A binder for this cyclophilin-like domain-containing protein from Oscillospiraceae has a mixed surface to satisfy. The site lies mostly on beta strands, where aromatic rings sit among polar side chains and a glutamate. Covering the rings is favorable, but any polar group buried along with them needs a partner to replace the water it loses.

Target sequence: MINLQIGERNLTAELEGNSSAQAFLELLQEGPVTVQMHDYGNFEKVGPLPTSLPENNQQITTEPGDIILYQGNSITVYYDVNTWNFTRLGRVQGVTQQELKDILGEGDVAITFTLSNS

Starting nanobody (VHH): EVQLVESGGGLVQPGGSLTLSCAASGSTSSINVMAWYRQAPGKKRELVAGIDSGGYTNYMDSVKGRFTISRDNAKNSVYLQMNSLRAEDTAVYYCTAGTGPGFRVSYYKYWGQGTLVTVSS

Here is the predicted structure of the unmutated complex.
Amino acid sequence: MINLQIGERNLTAELEGNSSAQAFLELLQEGPVTVQMHDYGNFEKVGPLPTSLPENNQQITTEPGDIILYQGNSITVYYDVNTWNFTRLGRVQGVTQQELKDILGEGDVAITFTLSNS
Amino acid sequence: EVQLVESGGGLVQPGGSLTLSCAASGSTSSINVMAWYRQAPGKKRELVAGIDSGGYTNYMDSVKGRFTISRDNAKNSVYLQMNSLRAEDTAVYYCTAGTGPGFRVSYYKYWGQGTLVTVSS
């Protein structure tokens, strides 16, 4: 499990069981990662990772809460549906689409990724 | 800004072939996905095919196996090889580009003026 800190809100996400998600976990073991996210297409918040991660690309149709790696160096939190060649890193738990949209807000947002309490 | 210029449209018989070309100019470093949309009279624009900077391609079902999208990253150009053309392929074809991938029209920020393809006997 990992945490997403978005403003005063803290969300939890479950990681996928692939080598990309494992590499992301290992990155977070080195410390928190803050990503300056931009809204793209009105379906997602996207920003750059500090390093490239290995890819496990498949054609994926996203769902609200999906955490996506695109082309190794872009991390995305989806709050709507999109289909492309993506790697899923994980999914935010315990929120509806509308709750997630409200938490992410409009426009740019900073998201800090951390390991869960353990 | 990015400018997109299409070429290669025209009149062709059913079963024939055409190649569409599109060249991007301007601030092209921001482009990731290039794609072709089409719009037939009385219909909504639809994604025909797209290709991202890594070479991943996607096609609408009705053209799969007949159309091939390809890309020359050095020239910032995209091509659509259209084979086994049918009357229902008649449309204005638009070159499009965006900074990220997707099937939704909102992902494609830049649009060309279009080139007409007519498939008629």
């Amino acid at each position: 499990m990992i945490n997403l800190q978005i403003g005063e809100r803290n969300l939890t996400a479950e990681l996928e069981g692939n080598s990309s998600a494992q590499a992301f976990l290992e990155l977070l073991q080195e410390g928190p990662v803050t990503v300056q996210m931009h809204d793209y297409g009105n379906f997602e918040k996207v920003g750059p990772l500090p390093t490239s991660l290995p890819e496990n690309n498949q054609q994926i149709t996203t769902e609200p809460g999906d955490i996506i790696l695109y082309q190794g160096n872009s991390i995305t939190v989806y709050y709507d549906v999109n289909t492309w060649n993506f790697t899923r890193l994980g999914r935010v738990q315990g929120v509806t689409q509308q709750e997630l949209k409200d938490i992410l807000g409009e426009g740019d947002v900073a998201i800090t990724f951390t390991l869960s309490n353990s | 800004e990015v400018q997109l210029v299409e070429s290669g449209g025209g009149l062709v018989q059913p079963g024939g072939s055409l190649t569409l070309s599109c060249a991007a100019s301007g601030s092209t470093s921001s482009i990731n996905v290039m794609a072709w949309y089409r719009q037939a009279p009385g219909k909504k624009r639809e994604l025909v095919a797209g290709i991202d900077s890594g070479g991943y391609t996607n096609y609408m079902d009705s053209v799969k196996g007949r159309f091939t999208i390809s890309r020359d990253n050095a020239k910032n150009s995209v091509y659509l090889q259209m084979n086994s053309l049918r009357a229902e392929d008649t449309a204005v074809y638009y070159c499009t580009a965006g900074t990220g991938p997707g099937f939704r029209v909102s992902y494609y920020k830049y649009w060309g003026q279009g080139t007409l393809v007519t498939v008629s006997s």

Every structure and binding effect here comes from computation, and none has been measured. Residues are numbered sequentially along each chain, without an antibody numbering scheme, and CDR1 to CDR3 are the nanobody's binding loops. Each variant is built on, and compared with, the baseline: the best design so far.

## Variant 1: N32L, D52Y, G54Y

Binder Asn32 hydrogen-bonds to target Tyr70 and Gln71, binder Asp52 to target Tyr70 and Trp84, and binder Gly54 grazes target Gln71. What happens when N32L, D52Y and G54Y make this patch more hydrophobic?

Result: The predicted loss is large, and the binder has no reliable placement. Lost hydrogen bonds and added bulk may both contribute.

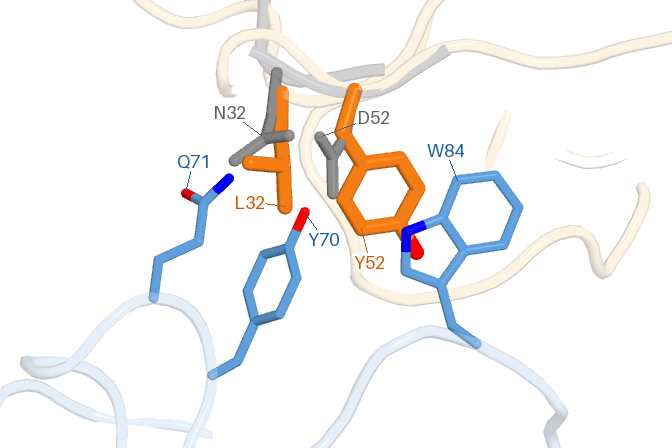
D52Y and N32L overlaid on the baseline pose near target Tyr70, Gln71 and Trp84, with old side chains gray, new ones orange and target residues blue. Dashes in these pictures mark polar contacts in a single prediction; the text follows the consensus of the predictions, so the two can differ.

## Variant 2: G98K

Gly98, in the binder's CDR3, only brushes target Tyr40. How does a long, charged side chain fare there in G98K?

Result: The variant is predicted to bind far more weakly, and its position on the target is uncertain. The loop may need glycine's small size or backbone freedom.

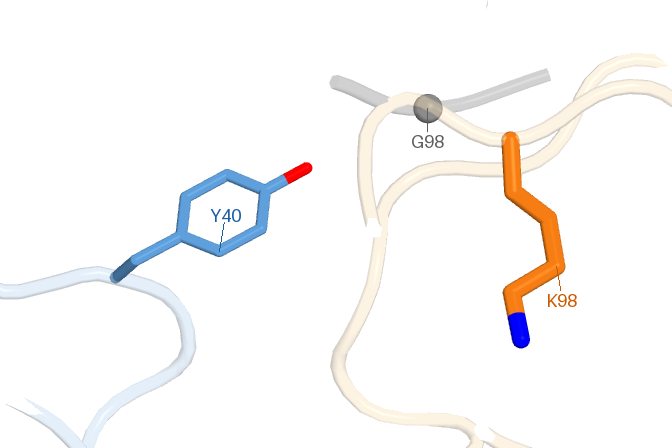
G98K beside target Tyr40.

## Variant 3: N32H, Y56R, R104V

Binder Tyr56 hydrogen-bonds to target Gln59 and lies against Trp84 and Asn85. Binder Asn32 bonds to target Tyr70 and Gln71, while binder Arg104 rests on target Phe43. What do N32H, Y56R and R104V do together?

Result: They are predicted to weaken binding sharply, leaving no credible pose. Losing the tyrosine ring is one possible cause, but no change is isolated.

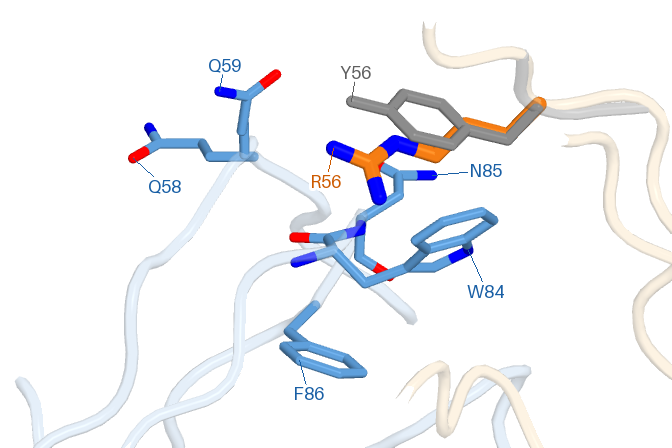
Y56R overlaid on the baseline pose near target Gln59, Trp84 and Asn85.

## Variant 4: G100R

Binder Gly100 makes a backbone hydrogen bond to target Tyr40. How does a long, charged side chain fare here in G100R?

Result: The change is predicted to strengthen binding and joins the baseline. Arg100 keeps the backbone bond, lies along target Tyr40 and Val46, forms a salt bridge with Glu44 and hydrogen-bonds to Ser74. Arginine probably suits this spot because its stem covers nonpolar surface while its tip meets polar partners. That apparently outweighs a hydrogen bond lost between binder Tyr107 and target Asn82.

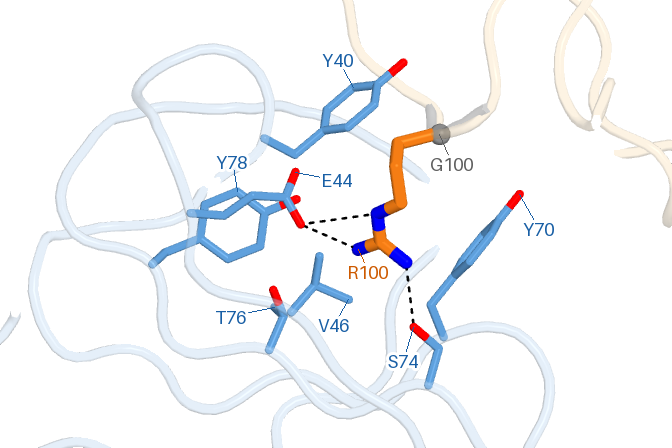
G100R among target Tyr40, Glu44, Val46 and Ser74.

## Variant 5: Y108L

Binder Tyr108 makes only glancing contact with target Trp84. What follows when Y108L trades its ring for a branched chain?

Result: Binding is predicted to weaken. Leu108 has no lasting target contact, and hydrogen bonds vanish from binder Thr99 to target Tyr40 and from binder Asn32 to target Gln71, although binder Arg104 gains one to the backbone of target Val81. The ring may help position the binding loops.

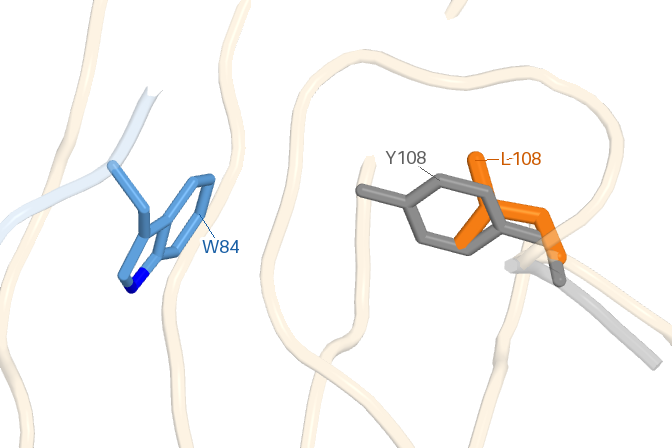
Y108L near target Trp84.

## Variant 6: R104D

Binder Arg104 leans on target Phe43. What does reversing its charge with R104D do?

Result: This is a predicted gain, and Asp104 is carried forward. It still touches target Phe43, while binder Tyr107 regains its hydrogen bond to target Asn82 and loses contact with Gly41. The loop may settle differently, but the contacts of Asp104 itself do not explain the gain.

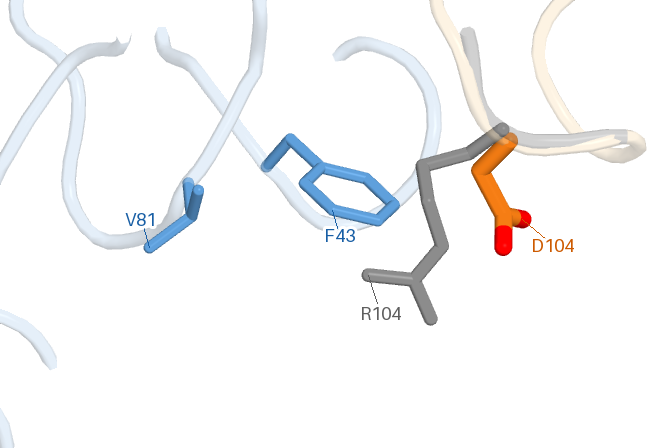
R104D beside target Phe43 and Val81.

## Variant 7: N58V

Binder Asn58 sits against target Trp84. Does a nonpolar side chain, through N58V, make a difference?

Result: Predicted binding is essentially unchanged, so the baseline keeps Asn58. Valine touches the same ring, suggesting that this contact does not need an amide.

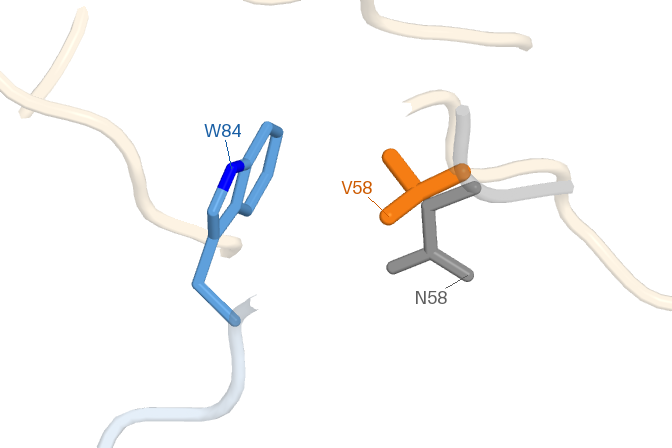
N58V next to target Trp84.

## Variant 8: Y107D

Binder Tyr107 nestles among target Tyr40, Phe43, Glu44 and Asn82, hydrogen-bonding to the last two. What if Y107D puts a short acid there?

Result: The change is predicted to diminish binding greatly. Asp107 retains only a backbone bond to target Tyr40 and contact with Phe43. Binder Thr99 and Phe103 also lose their hydrogen bonds to target Tyr40 and Asn82, respectively. Removing the ring probably leaves a gap that loosens much of CDR3.

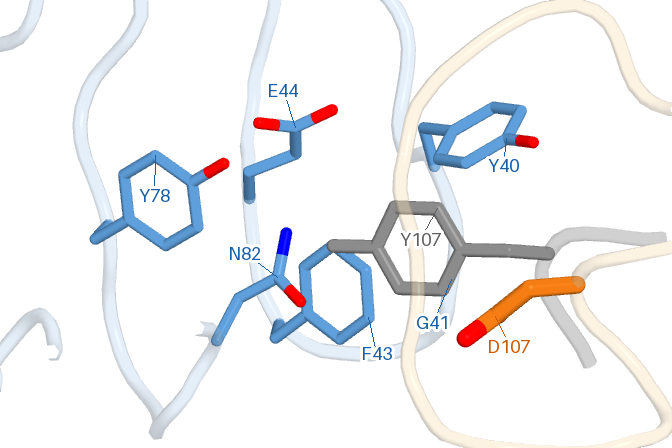
Y107D among target Tyr40, Phe43, Glu44 and Asn82.

## Variant 9: R100D

Binder Arg100 pairs with target Glu44 and also reaches Tyr40, Val46 and Ser74. What does reversing this charge with R100D do?

Result: The variant is predicted to bind more weakly. Asp100 holds on to target Tyr40 but loses the other partners and puts a negative charge near Glu44. Repulsion and shorter reach are the likely reasons.

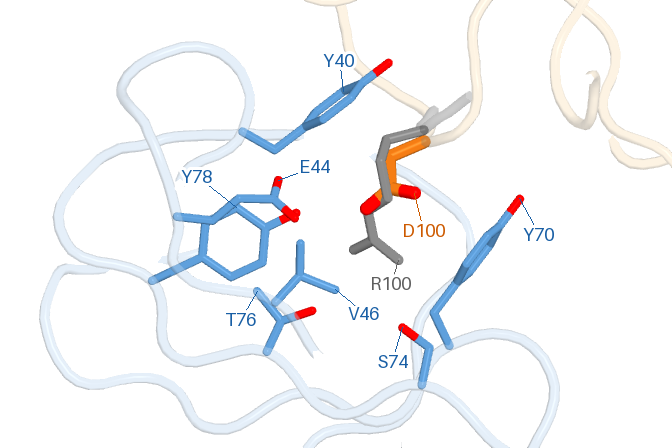
R100D among target Tyr40, Glu44, Val46 and Ser74.

## Variant 10: D52L, Y56M, D104Q

Binder Asp52 bonds to target Tyr70 and Trp84, binder Tyr56 meets target Gln59, Trp84 and Asn85, and binder Asp104 touches target Phe43. How do the uncharged replacements D52L, Y56M and D104Q fare?

Result: A large predicted loss follows, with no dependable model of the complex. Leucine cannot make aspartate's hydrogen bonds and methionine has no ring, so the two CDR2 changes are plausible suspects.

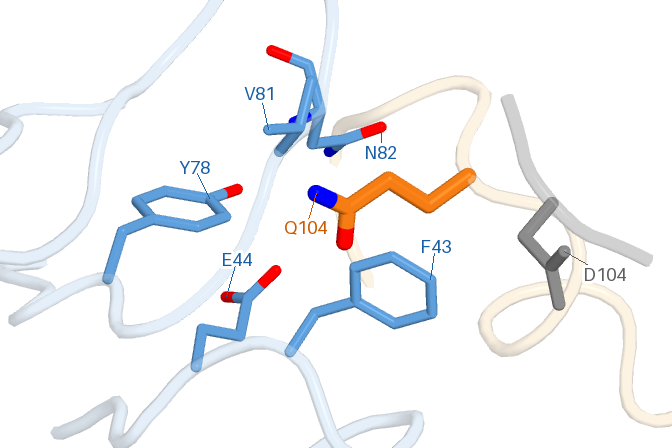
D104Q overlaid on the baseline pose near target Phe43, Val81 and Asn82.

## Variant 11: D52Y, N58F, G102E

Binder Asp52 and Asn58 both contact target Trp84, while binder Gly102 skims that residue and target Asn82. What comes of adding two rings and an acid with D52Y, N58F and G102E?

Result: Binding is predicted to be far weaker, and no clear pose emerges. Crowding around target Trp84 could be responsible, since all three side chains grow.

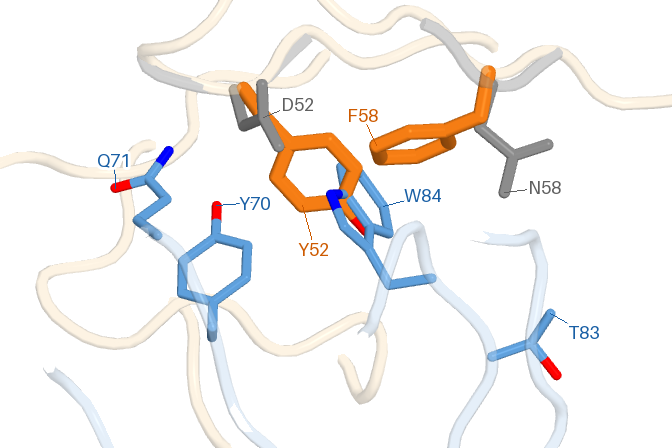
D52Y and N58F overlaid on the baseline pose near target Tyr70 and Trp84.

## Variant 12: D52F, R100Y, D104W

Binder Asp52 bonds to target Tyr70 and Trp84, binder Arg100 pairs with target Glu44, and binder Asp104 meets target Phe43. How does this aromatic site respond to the rings of D52F, R100Y and D104W?

Result: The set is predicted to diminish binding severely, and the binder cannot be placed with confidence. Extra rings apparently do not compensate for the polar partnerships they remove.

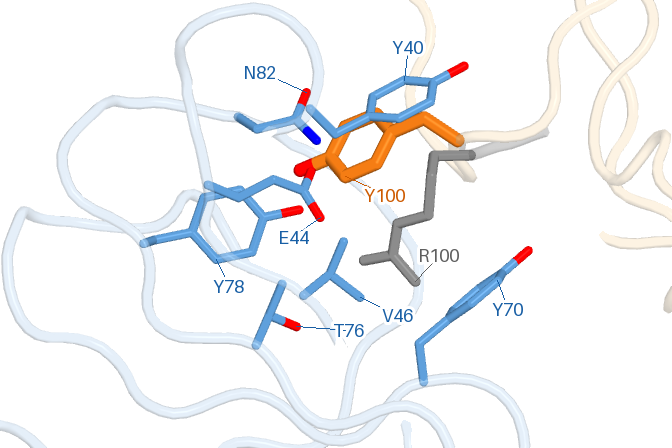
R100Y overlaid on the baseline pose near target Tyr40, Glu44 and Val46.

## Variant 13: N32D, T99E, K109R

Binder Asn32 hydrogen-bonds to target Tyr70 and Gln71, while binder Thr99 and Lys109 both engage target Tyr40. What is the effect of N32D, T99E and K109R, which keep all three polar?

Result: Predicted binding stays about level, and the baseline stands. Asp32 bonds to and rests against target Tyr70 but loses Gln71. Glu99 keeps its backbone bond to target Tyr40 and trades the side-chain bond for packing, while Arg109 makes no stable contact. Small gains and losses may cancel.

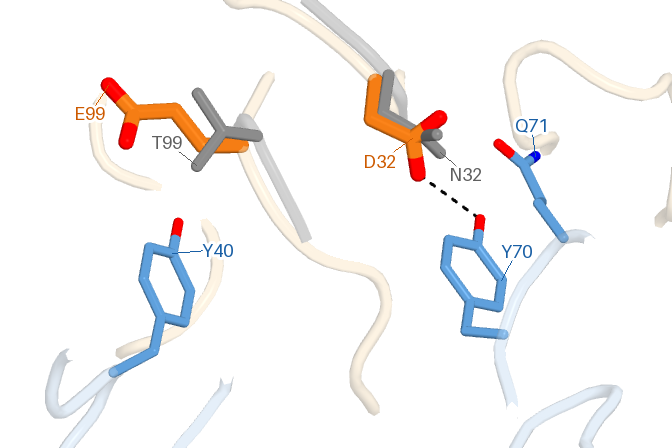
N32D and T99E with target Tyr40, Tyr70 and Gln71.

## Variant 14: N32P, R100S, Y107W

Binder Asn32 bonds to target Tyr70 and Gln71, and binder Arg100 and Tyr107 both contact target Tyr40 and Glu44. What happens under N32P, R100S and Y107W?

Result: This variant is predicted to bind much more weakly, with no trustworthy pose. Serine cannot form the salt bridge, proline may distort CDR1 and tryptophan may be too large, but their effects cannot be separated.

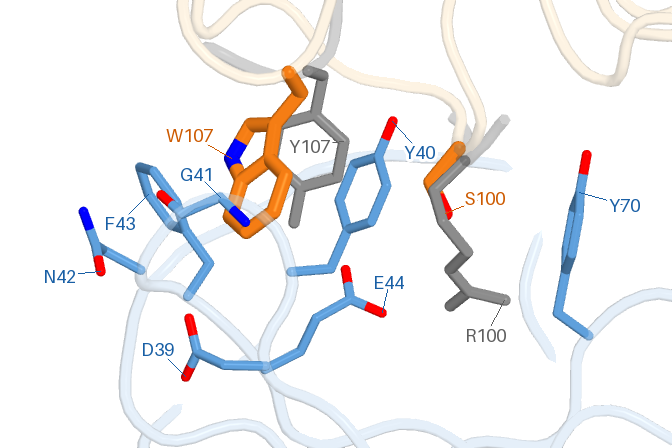
Y107W and R100S overlaid on the baseline pose near target Tyr40, Phe43 and Glu44.

## Variant 15: P101Y

Binder Pro101 sits against target Tyr70, Trp84 and Phe86, and its backbone bonds to Asn82. How does P101Y suit this aromatic cluster?

Result: The single change brings a large predicted loss and leaves the binding mode unresolved. Proline probably fits a space too tight for tyrosine, and may also hold the loop in shape.

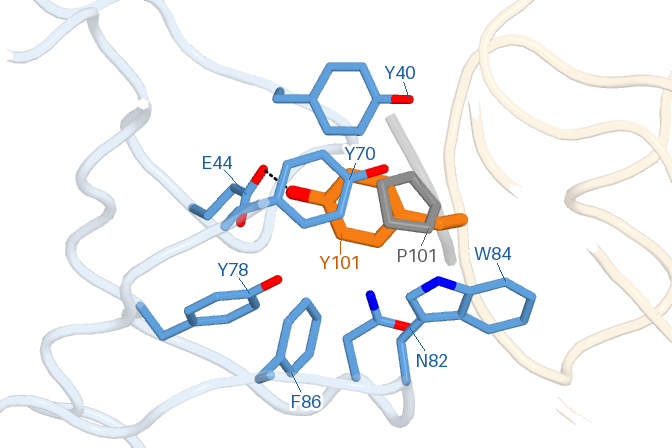
P101Y among target Tyr70, Asn82, Trp84 and Phe86.

## Variant 16: G50P, F103R, Y107F

Binder Gly50 scarcely reaches target Trp84, and binder Phe103 bonds through its backbone to target Asn82. Binder Tyr107 combines ring packing with hydrogen bonds to target Glu44 and Asn82. What do G50P, F103R and Y107F do together?

Result: They are predicted to boost binding, and all three enter the baseline. Pro50 now presses against target Trp84, while binder Asn58 loses that contact. Arg103 keeps the backbone bond, and Phe107 still lies against target Tyr40, Phe43 and Asn82. The tyrosine hydroxyl seems dispensable in this setting, though no one change can take the credit.

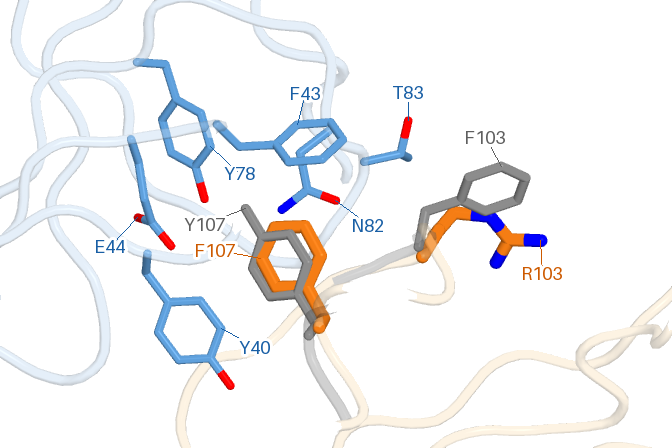
Y107F and F103R near target Tyr40, Phe43, Asn82 and Thr83.

## Variant 17: Y108M

Binder Tyr108 still only grazes target Trp84. How does a flexible nonpolar chain behave there in Y108M?

Result: The change is predicted to weaken binding. Met108 makes no persistent target contact, binder Arg100 loses a hydrogen bond to target Thr76, and binder Phe107 slips off target Asn82. As with leucine, the losses elsewhere suggest that tyrosine supports the loop.

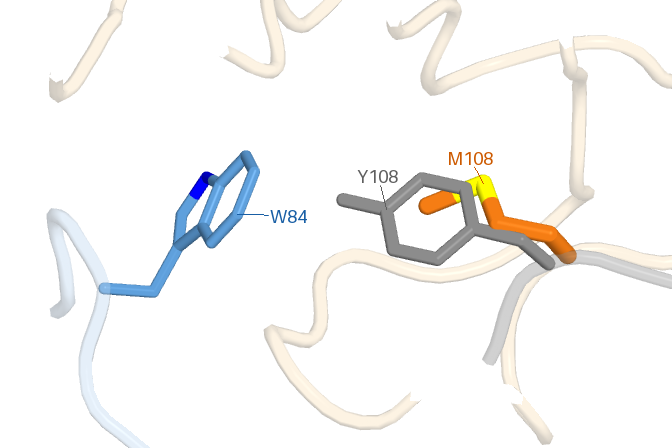
Y108M near target Trp84.

## Variant 18: Y56R, P101A, F107L

Binder Tyr56 and Pro101 both touch target Trp84, and binder Phe107 rests on target Tyr40, Phe43 and Asn82. What happens when Y56R, P101A and F107L replace all three rings?

Result: The predicted loss is large, with no convincing bound arrangement. Packing probably suffers in several places at once.

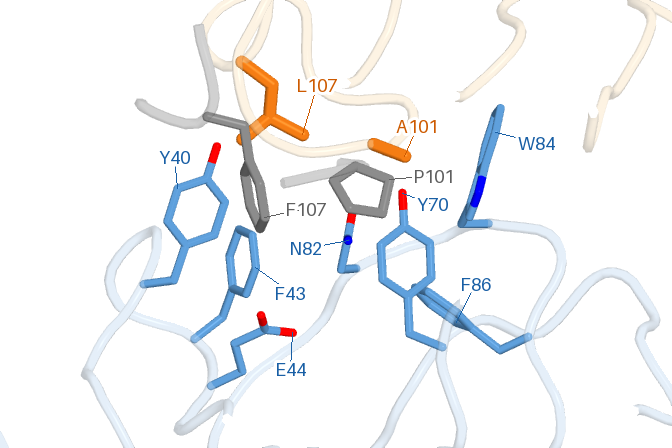
P101A and F107L overlaid on the baseline pose near target Tyr40, Phe43, Tyr70 and Trp84.

## The best design and what the target wants

Variant 16 is the best overall. It carries G50P, G100R, F103R, R104D and Y107F, has a confidently modelled interface, and is predicted to bind far more tightly than the start.

Final sequence: EVQLVESGGGLVQPGGSLTLSCAASGSTSSINVMAWYRQAPGKKRELVAPIDSGGYTNYMDSVKGRFTISRDNAKNSVYLQMNSLRAEDTAVYYCTAGTRPGRDVSFYKYWGQGTLVTVSS

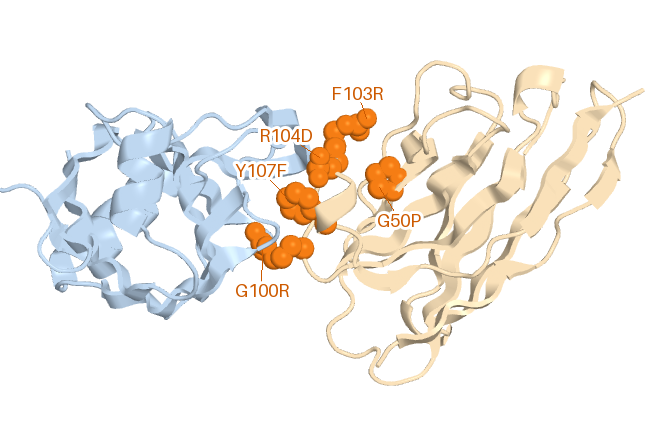
The whole final complex, with the target pale blue, the binder pale orange and side chains that differ from the start as orange spheres.

In the binder's CDR3, the predictions favor arginine at 100 to pair with target Glu44, compact proline at 101 against target Tyr70, Trp84 and Phe86, and phenylalanine or tyrosine at 107 against target Tyr40 and Phe43. Aspartate is preferred to arginine at binder position 104, for unclear reasons. Binder Gly98 and Tyr108 are worth keeping despite their scant target contact.

In CDR1 and CDR2, the favored designs surround target Trp84 with binder Val33, Asp52 and Tyr56, joined by Pro50 in the best one. Small polar side chains at binder positions 32, 52 and 53 supply hydrogen bonds to the patch around target Tyr70 and Gln71. This evidence is softer, resting on modelled contacts and grouped changes.

The predictions argue against aspartate at binder positions 100 and 107, tyrosine at 101, lysine at 98 and loss of the ring at 108. Every combination with a bulky hydrophobic residue at 52 also fares poorly. For all its aromatic surface, this target appears to want closely fitted packing with polar partners kept in place.